Interviewer: The binder covers a mostly helical surface, edged by loops, on a DksA C4-type domain-containing protein from Kribbella. The target sequence is: MTHQISAADNRRLEPAQLTVLRASLYEQLLFRRQQLRDIARSADDVSGTAGARDTAAHSEIRDKLAVAARTALADTEAALARMDAGRYGGCGRCGRTISLQCLSVHPQARYCTLCQHFLVTQQ

The starting nanobody is: QVKLEESGGGLVQAGGSLRLSCAASGRTSILQSMGWFRQTPGKERELVAAIDLDDGSTHYADSVKGRFTISRDNAKSTVYLQMNSLKPEDTAVYYCAAAGINPSDKYWGPGTQVTVSS

Here is the predicted structure of the unmutated complex.
């Protein structure tokens, strides 16, 4: 007995639940990849208005959207990696199981709601 | 937007009990979690207990496990901290805190004093 974990404190997700959550993460992955392609296409469409003040404003908004999309993509990829490594569904701060309800809405989550709100930001 | 009001603090003998209440008012539908912090002079605030308003899961500091219980009133956006077997080291200002999905949605009450005498 190298490790004792009570069923109430550290429950594993069932294979069927993992399958549904992996599908959700993959949908997010595809969405973020398409979002980045669309942002790149938008840059090409406005290239003929170089030097305009409106063009500079469009570039700044596009850059912010791209940063947000790359961040979301990275979070999604990290969650899939945790799933592949058998580490998915545990809170990265307190070690407790992240609820299925939370994961159903935020399958990329690294922390349980309470740690996200009250403990991680203290670091 | 959201306002938090604590009540129930006071002076109590060691071994005694107190129940703190925190009532949230305003746009409380944005809240996802609530909790209690405490602070003694010269130290940083520490989390005492927290509750997820959606699924009811809880978190406790190791120093209060088994003695303190956090609970909530689903309909009224009120949380309670039942503090049993109080010790002098539990003496602190207790602050109610609440948080929503947006990181900027973090709210604090003004605090209530709890004093545990020997």
């Amino acid at each position: 007995m190298t490790h004792q974990i009570s069923a109430a404190d550290n429950r594993r997700l069932e294979p069927a639940q993992l399958t549904v959550l992996r599908a959700s993460l993959y949908e997010q992955l595809l969405f973020r990849r398409q979002q980045l392609r669309d942002i790149a296409r938008s840059a090409d469409d406005v290239s003929g208005t170089a030097g305009a003040r409106d063009t500079a404003a469009h570039s700044e908004i596009r850059d912010k959207l791209a940063v947000a999309a790359r961040t979301a993509l990275a979070d999604t990829e990290a969650a899939l990696a945790r799933m592949d490594a058998g580490r998915y569904g545990g809170c990265g701060r307190c070690g407790r199981t992240i609820s299925l309800q939370c994961l159903s809405v935020h399958p990329q989550a690294r922390y349980c709601t309470l740690c996200q709100h009250f403990l991680v930001t203290q670091q | 937007q959201v306002k938090l009001e604590e009540s129930g603090g006071g002076l109590v003998q060691a071994g005694g009990s107190l129940r703190l209440s925190c009532a949230a008012s305003g746009r409380t539908s944005i809240l996802q979690s609530m909790g209690w912090f405490r602070q003694t002079p010269g130290k940083e605030r520490e989390l005492v207990a927290a509750i997820d308003l959606d699924d009811g899961s809880t978190h406790y500091a190791d120093s209060v496990k088994g003695r303190f219980t956090i609970s909530r009133d689903n309909a009224k956006s009120t949380v309670y901290l039942q503090m049993n077997s109080l010790k002098p080291e539990d003496t602190a200002v207790y602050y109610c805190a609440a948080a929503g999905i947006n990181p900027s949605d973090k709210y604090w009450g003004p605090g209530t004093q709890v004093t545990v005498s020997s």

How should these designs be read?

Designer: Every structure and binding effect here is computed, not measured. Numbering runs sequentially along each chain, without an antibody scheme. Mutations are always in the binder, and each step is compared with the parent sequence, the best design so far.

Interviewer: The first step is Gln32→Gly/Ala99→Gly. Gln32, in CDR1, has no steady contact, while Ala99, in CDR3, rests on target His117. Is it worth keeping?

Designer: Yes, predicted binding improves greatly, so this becomes the parent sequence. Gly99 only grazes the target, but the Gly32 backbone and binder Ser33 hydrogen-bond to target Thr113, and the binder's Ser29 backbone to target Gln101. Removing side chains may let the loops settle closer.

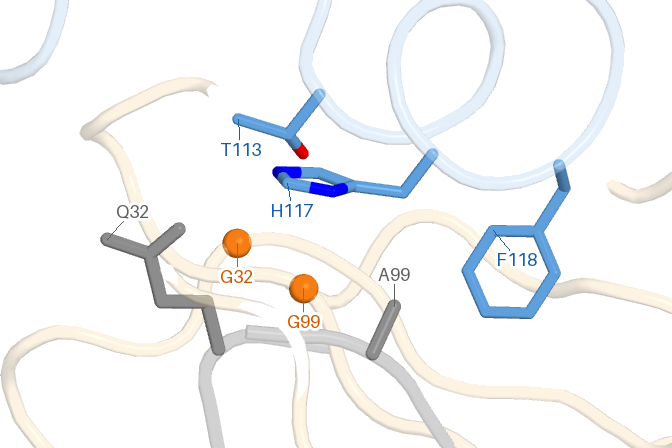
Gln32→Gly/Ala99→Gly near Thr113, His117 and Phe118, with old side chains gray, new ones orange and target residues blue. Throughout, dashed lines are the polar contacts of just the one model drawn; the discussion ignores those that don't recur across predictions.

Interviewer: In His59→Val/Ile101→Ser/Pro103→His, the old residues contact target Leu119, Cys102 and Val105, and His106 and Gln116, respectively. Would the variant lose grip?

Designer: Yes, its modelled grip loosens, and the parent sequence stays. Val59 and His103 add contacts, and Ser101 hydrogen-bonds to target Gln101 but leaves Val105. Lost hydrophobic cover may outweigh those gains.

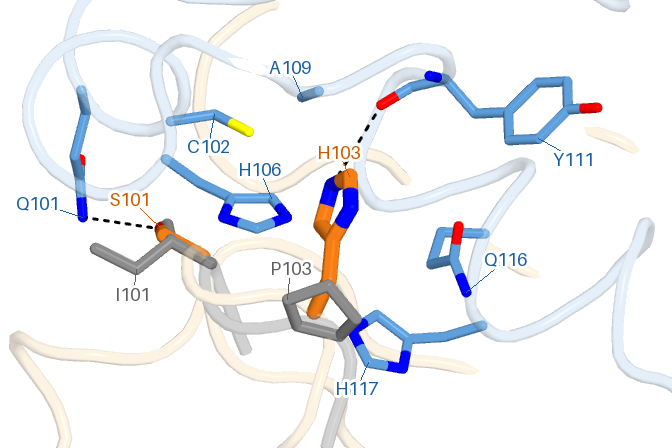
Ile101→Ser/Pro103→His near target Gln101, Cys102, His106 and Tyr111.

Interviewer: Take Ser33→Leu/Ile51→Ser. Ser33 hydrogen-bonds to target Thr113 and lies against Leu114 and Phe118, while Ile51 brushes Leu114. Which way does binding move?

Designer: Sharply downward in the prediction, with no reliable pose to inspect. Leucine may be too bulky there, or losing Ile51 may unsettle the nanobody's core.

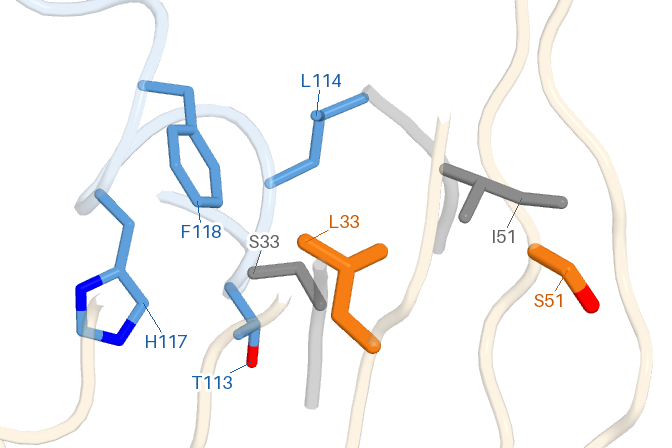
Ser33→Leu/Ile51→Ser near target Thr113, Leu114 and Phe118.

Interviewer: With Ser33→Ala/Ser57→Tyr/Ala97→Leu, Ser33 changes again. Ser57 hydrogen-bonds to target Arg96, and Ala97 touches Phe118. Is this worse than the parent sequence?

Designer: No, it is predicted to bind better and becomes the parent sequence. Ala33 keeps its packing without the hydrogen bonds, Tyr57 lies against target Arg96, and Leu97 reaches His117 as well as Phe118. Fuller nonpolar packing may compensate, though no mutation can take sole credit.

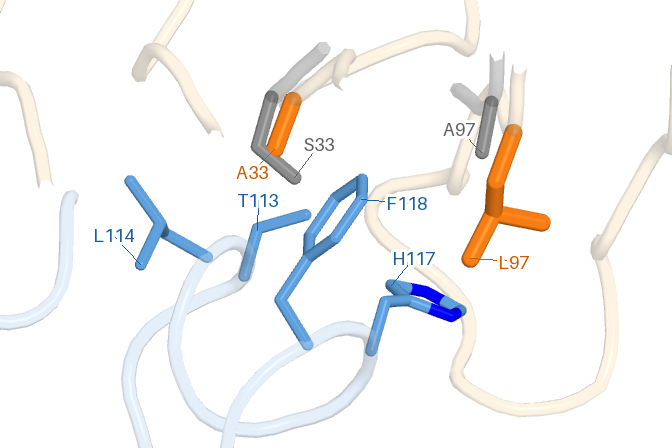
Ser33→Ala/Ala97→Leu near target Thr113, Leu114, His117 and Phe118.

Interviewer: Does Tyr57→Ser/Gly99→Ala weaken or strengthen the association? Tyr57 rests on target Arg96, and Gly99 skims Thr113 and His117.

Designer: It greatly weakens the computed association and is dropped. Ser57 still touches target Arg96. Ala99 now meets His117 while binder Leu97 loses it, suggesting competition for space.

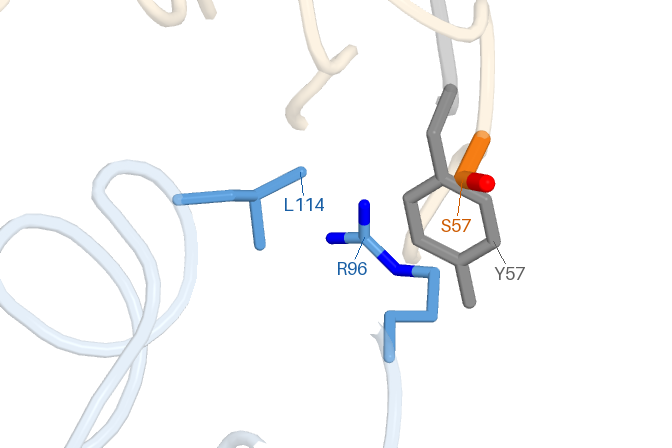
Tyr57→Ser near target Arg96 and Leu114.

Interviewer: Consider Gly100→Ser/Ile101→Tyr. The Gly100 backbone hydrogen-bonds to target His117, and Ile101 touches target Gln101 and Cys102. Is this one to adopt?

Designer: Yes, predicted binding improves, making it the parent sequence. Ser100 keeps the backbone bond, Tyr101 also covers target Val105, and binder Asp54 gains a hydrogen bond to target Ser99. The broad ring plausibly suits that helix face.

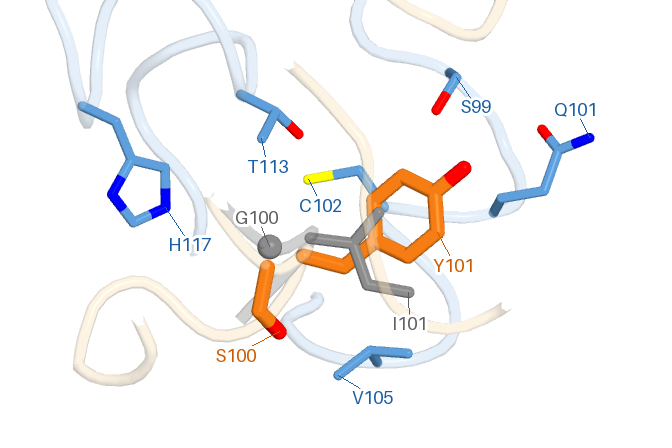
Gly100→Ser/Ile101→Tyr near target Gln101, Cys102, Val105 and His117.

Interviewer: Gly32→Asn/Tyr101→Glu replaces that ring and a glycine that hardly reaches target Thr113. Does the grip slip?

Designer: Yes, it loosens in the model, so neither mutation stays. Asn32 meets target Thr113, but Glu101 misses Val105. Binder Asp52 loses its salt bridge to target Arg96, and binder Asp54 leaves Ser99. A carboxylate probably substitutes poorly for a ring on this partly nonpolar patch.

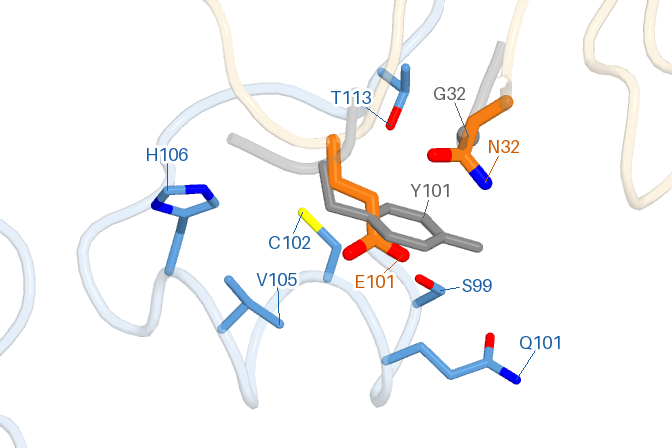
Gly32→Asn/Tyr101→Glu near target Gln101, Cys102, Val105 and Thr113.

Interviewer: Gly32→Leu/Ala33→Asn changes the same glycine and an alanine nestled against target Thr113, Leu114 and Phe118. Where does binding go?

Designer: Downward, by prediction, leaving the parent sequence in place. Leu32 makes only glancing contact. Asn33 hydrogen-bonds to target Thr113 and His117, but the bonds from binder Ser100 to His117 and binder Asp54 to Ser99 vanish. Extra bulk may displace the neighbouring loops.

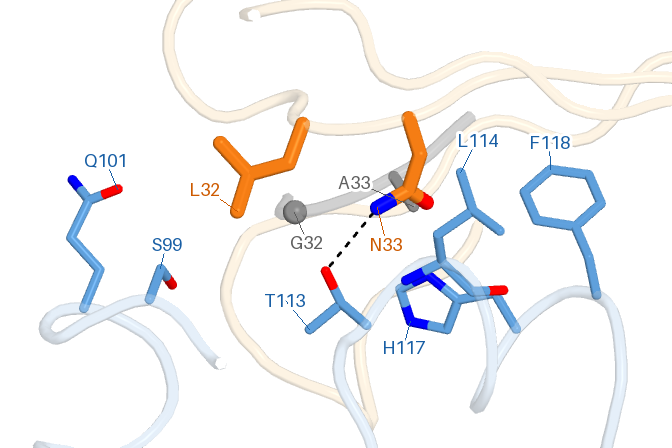
Gly32→Leu/Ala33→Asn near target Thr113, Leu114, His117 and Phe118.

Interviewer: Tyr57→Ser/Leu97→Ala removes the ring on target Arg96 and the leucine on His117 and Phe118. Is it a worse binder?

Designer: No, the predictions are comparable, and the parent sequence stands. Ser57 hydrogen-bonds to target Arg96 as binder Asp52 and Asp55 lose their salt bridges there. Ala97 keeps Phe118, and binder Lys106 bonds to the His117 backbone. These exchanges may roughly cancel.

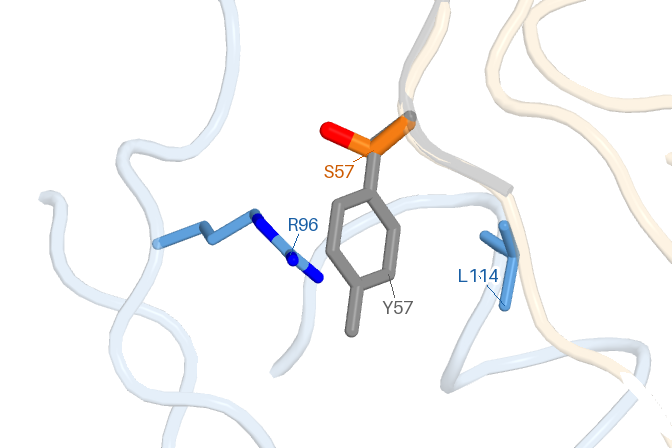
Tyr57→Ser beside target Arg96 and Leu114.

Interviewer: In Gly32→Ile/Ser100→Asp, Gly32 skims target Thr113 and the Ser100 backbone bonds to His117. Is the association weaker or stronger?

Designer: Much weaker in the prediction, so it is set aside. Ile32 contacts target Thr113 and Asp100 keeps the backbone bond, but binder Asp54 leaves Ser99. A branched residue could constrain CDR1, or the new charge could be costly to bury.

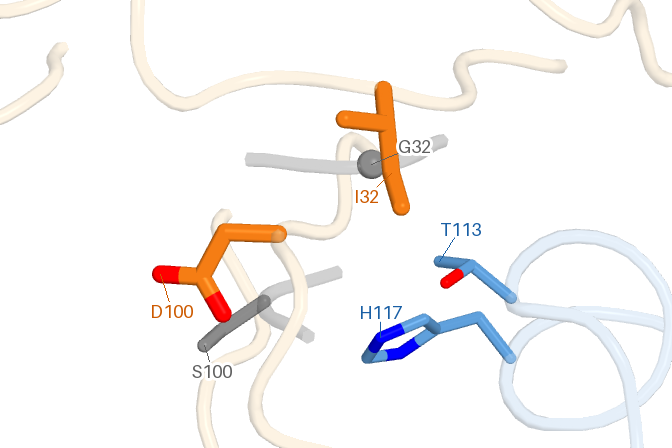
Gly32→Ile/Ser100→Asp near target Thr113 and His117.

Interviewer: Would Leu97→Ala/Gly99→Ala be worth adopting? Leu97 covers target His117 and Phe118, and Gly99 lightly touches Thr113 and His117.

Designer: Not especially. Predicted binding barely changes, and the parent sequence remains. Ala97 retains target Phe118, while Ala99 meets both His117 and Phe118. Ala99 fared badly beside Leu97, so these binder positions may share limited room, though other residues differed too.

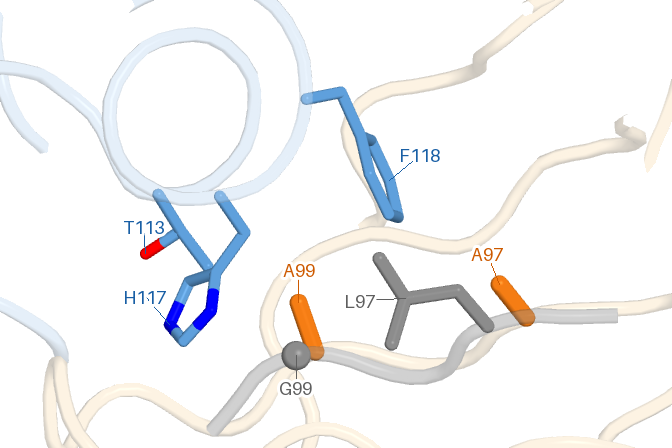
Leu97→Ala/Gly99→Ala near target Thr113, His117 and Phe118.

Interviewer: For Gly32→Phe/Ala50→Met, Gly32 is just within reach of target Thr113, and Ala50 sits against Leu114 and Phe118. Would it lose grip?

Designer: Yes, the computed grip loosens greatly, and both are discarded. Phe32 meets target Gln101 and Thr113, and Met50 extends to Leu119, yet binder Asp54 leaves Ser99. Every replacement of Gly32 shares that loss, hinting at crowding, although each comes with another mutation.

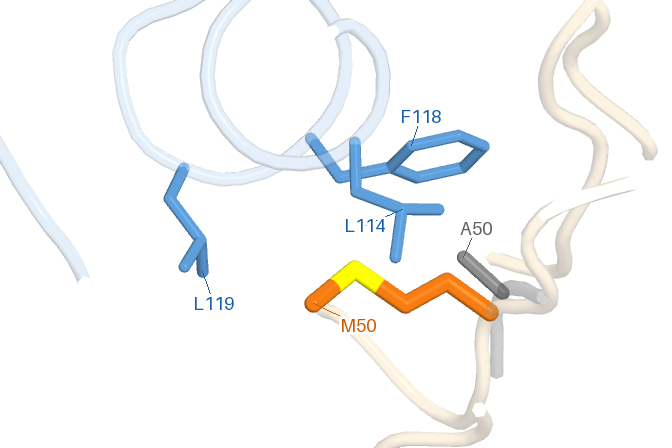
Ala50→Met near target Leu114, Phe118 and Leu119.

Interviewer: With Met34→Ile/Tyr101→Phe, Met34 grazes target Phe118, and Tyr101 covers target Gln101, Cys102 and Val105. Which direction does binding take?

Designer: Predicted binding stays about flat, so the parent sequence holds. Both new residues keep those contacts, suggesting that the ring matters more than its hydroxyl. Binder Asp54 loses its hydrogen bond to target Ser99, so that bond alone seems dispensable.

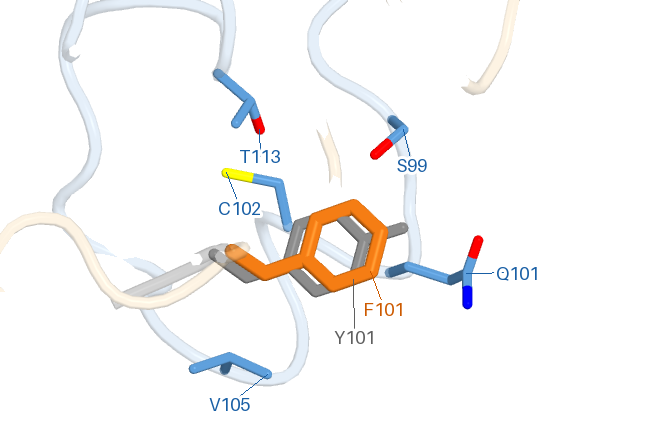
Tyr101→Phe near target Gln101, Cys102 and Val105.

Interviewer: Asp52→Phe/Asp54→Gly/His59→Asp alters CDR2, where Asp52 pairs with target Arg96, Asp54 bonds to Ser99 and His59 touches Leu119. Is it worse than the parent sequence?

Designer: Yes, far worse in the prediction, and it is not kept. The pose shifts, Phe52 only brushes target Arg96 and Leu114, and Gly54 and Asp59 find no steady partner. Binder Tyr101 also leaves Val105. Losing these CDR2 contacts together probably removes an anchor.

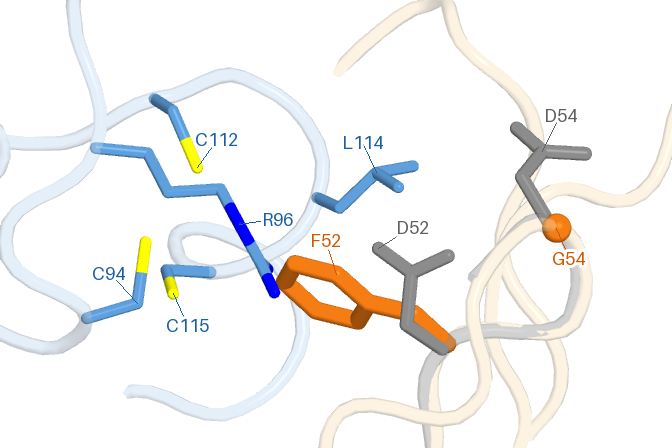
Asp52→Phe/Asp54→Gly near target Arg96 and Leu114, with the old binder laid onto the new pose.

Interviewer: Gly35→Asp/Tyr101→Ile changes a glycine just touching target Phe118 and the ring over target Gln101, Cys102 and Val105. Does it weaken or strengthen the association?

Designer: It weakens it severely in the model, and no trustworthy pose emerges. Earlier parent sequences accommodate Ile101, so the likelier cause is a charge forced against target Phe118.

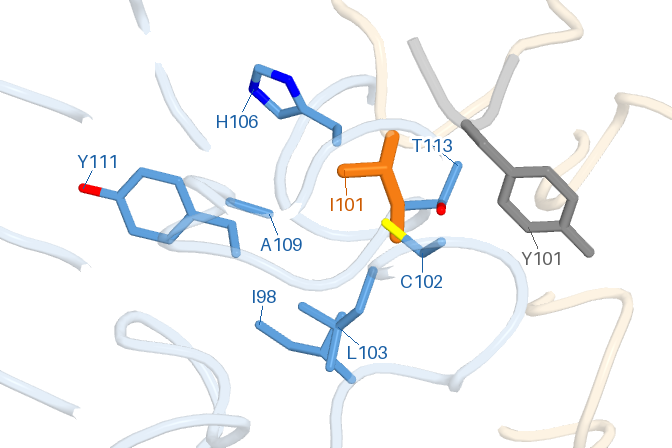
Tyr101→Ile near target Cys102, His106 and Thr113, with the variant laid onto the earlier design's pose.

Interviewer: Gly35→Leu/Tyr101→Leu replaces the same glycine beside target Phe118 and the same ring. Is it worth keeping?

Designer: No, predicted binding declines steeply. Leu101 keeps target Cys102 and Val105, and Leu35 meets His117, but binder Ala33, Phe37 and Ala50 all lose Phe118. A side chain at binder position 35, charged or not, probably fills space that the target's ring needs.

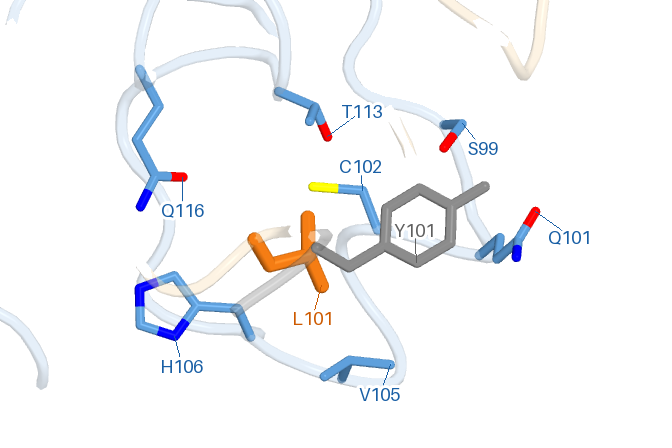
Tyr101→Leu near target Gln101, Cys102 and Val105.

Interviewer: Which design comes out best?

Designer: The one carrying Gln32→Gly/Ser33→Ala/Ser57→Tyr/Ala97→Leu/Ala99→Gly/Gly100→Ser/Ile101→Tyr. It is predicted to bind far better than the start, with a confidently modelled interface. Its sequence is: QVKLEESGGGLVQAGGSLRLSCAASGRTSILGAMGWFRQTPGKERELVAAIDLDDGYTHYADSVKGRFTISRDNAKSTVYLQMNSLKPEDTAVYYCLAGSYNPSDKYWGPGTQVTVSS

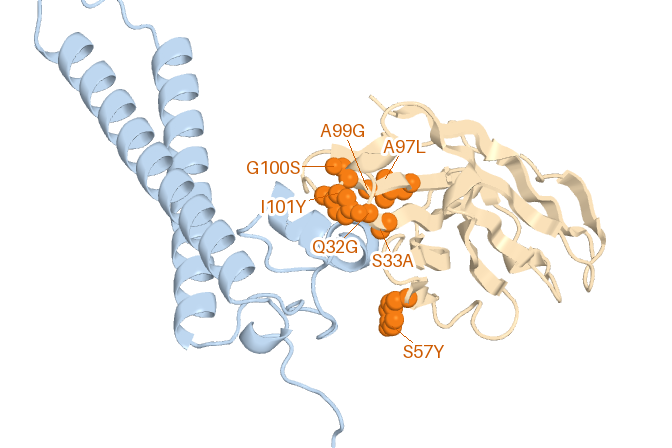
The final complex, with the target pale blue, the binder pale orange and side chains that differ from the start as orange spheres.

Interviewer: What does this target want from a binder?

Designer: The predictions favor a nonpolar pocket for target Phe118, lined by binder Ala33, Phe37, Leu47, Ala50 and Leu97, with Gly35 leaving room. They favor glycine at binder position 32 and small residues at 33 and 50. At 97 and 99, leucine with glycine does about as well as alanine at both.

Around that pocket, they favor an aromatic residue at binder position 101 over target Gln101, Cys102 and Val105, and a backbone hydrogen bond from binder position 100 to target His117. In CDR2, the best design pairs Asp52 and Asp55 with target Arg96, Asp54 with Ser99, and His59 with Leu119.

They argue against bulk or charge at binder position 35, larger residues at 32 and 33, small polar or acidic residues at 101, and stripping the CDR2 contacts together. These preferences are inferred from combined mutations, and added contacts alone do not signal better predicted binding.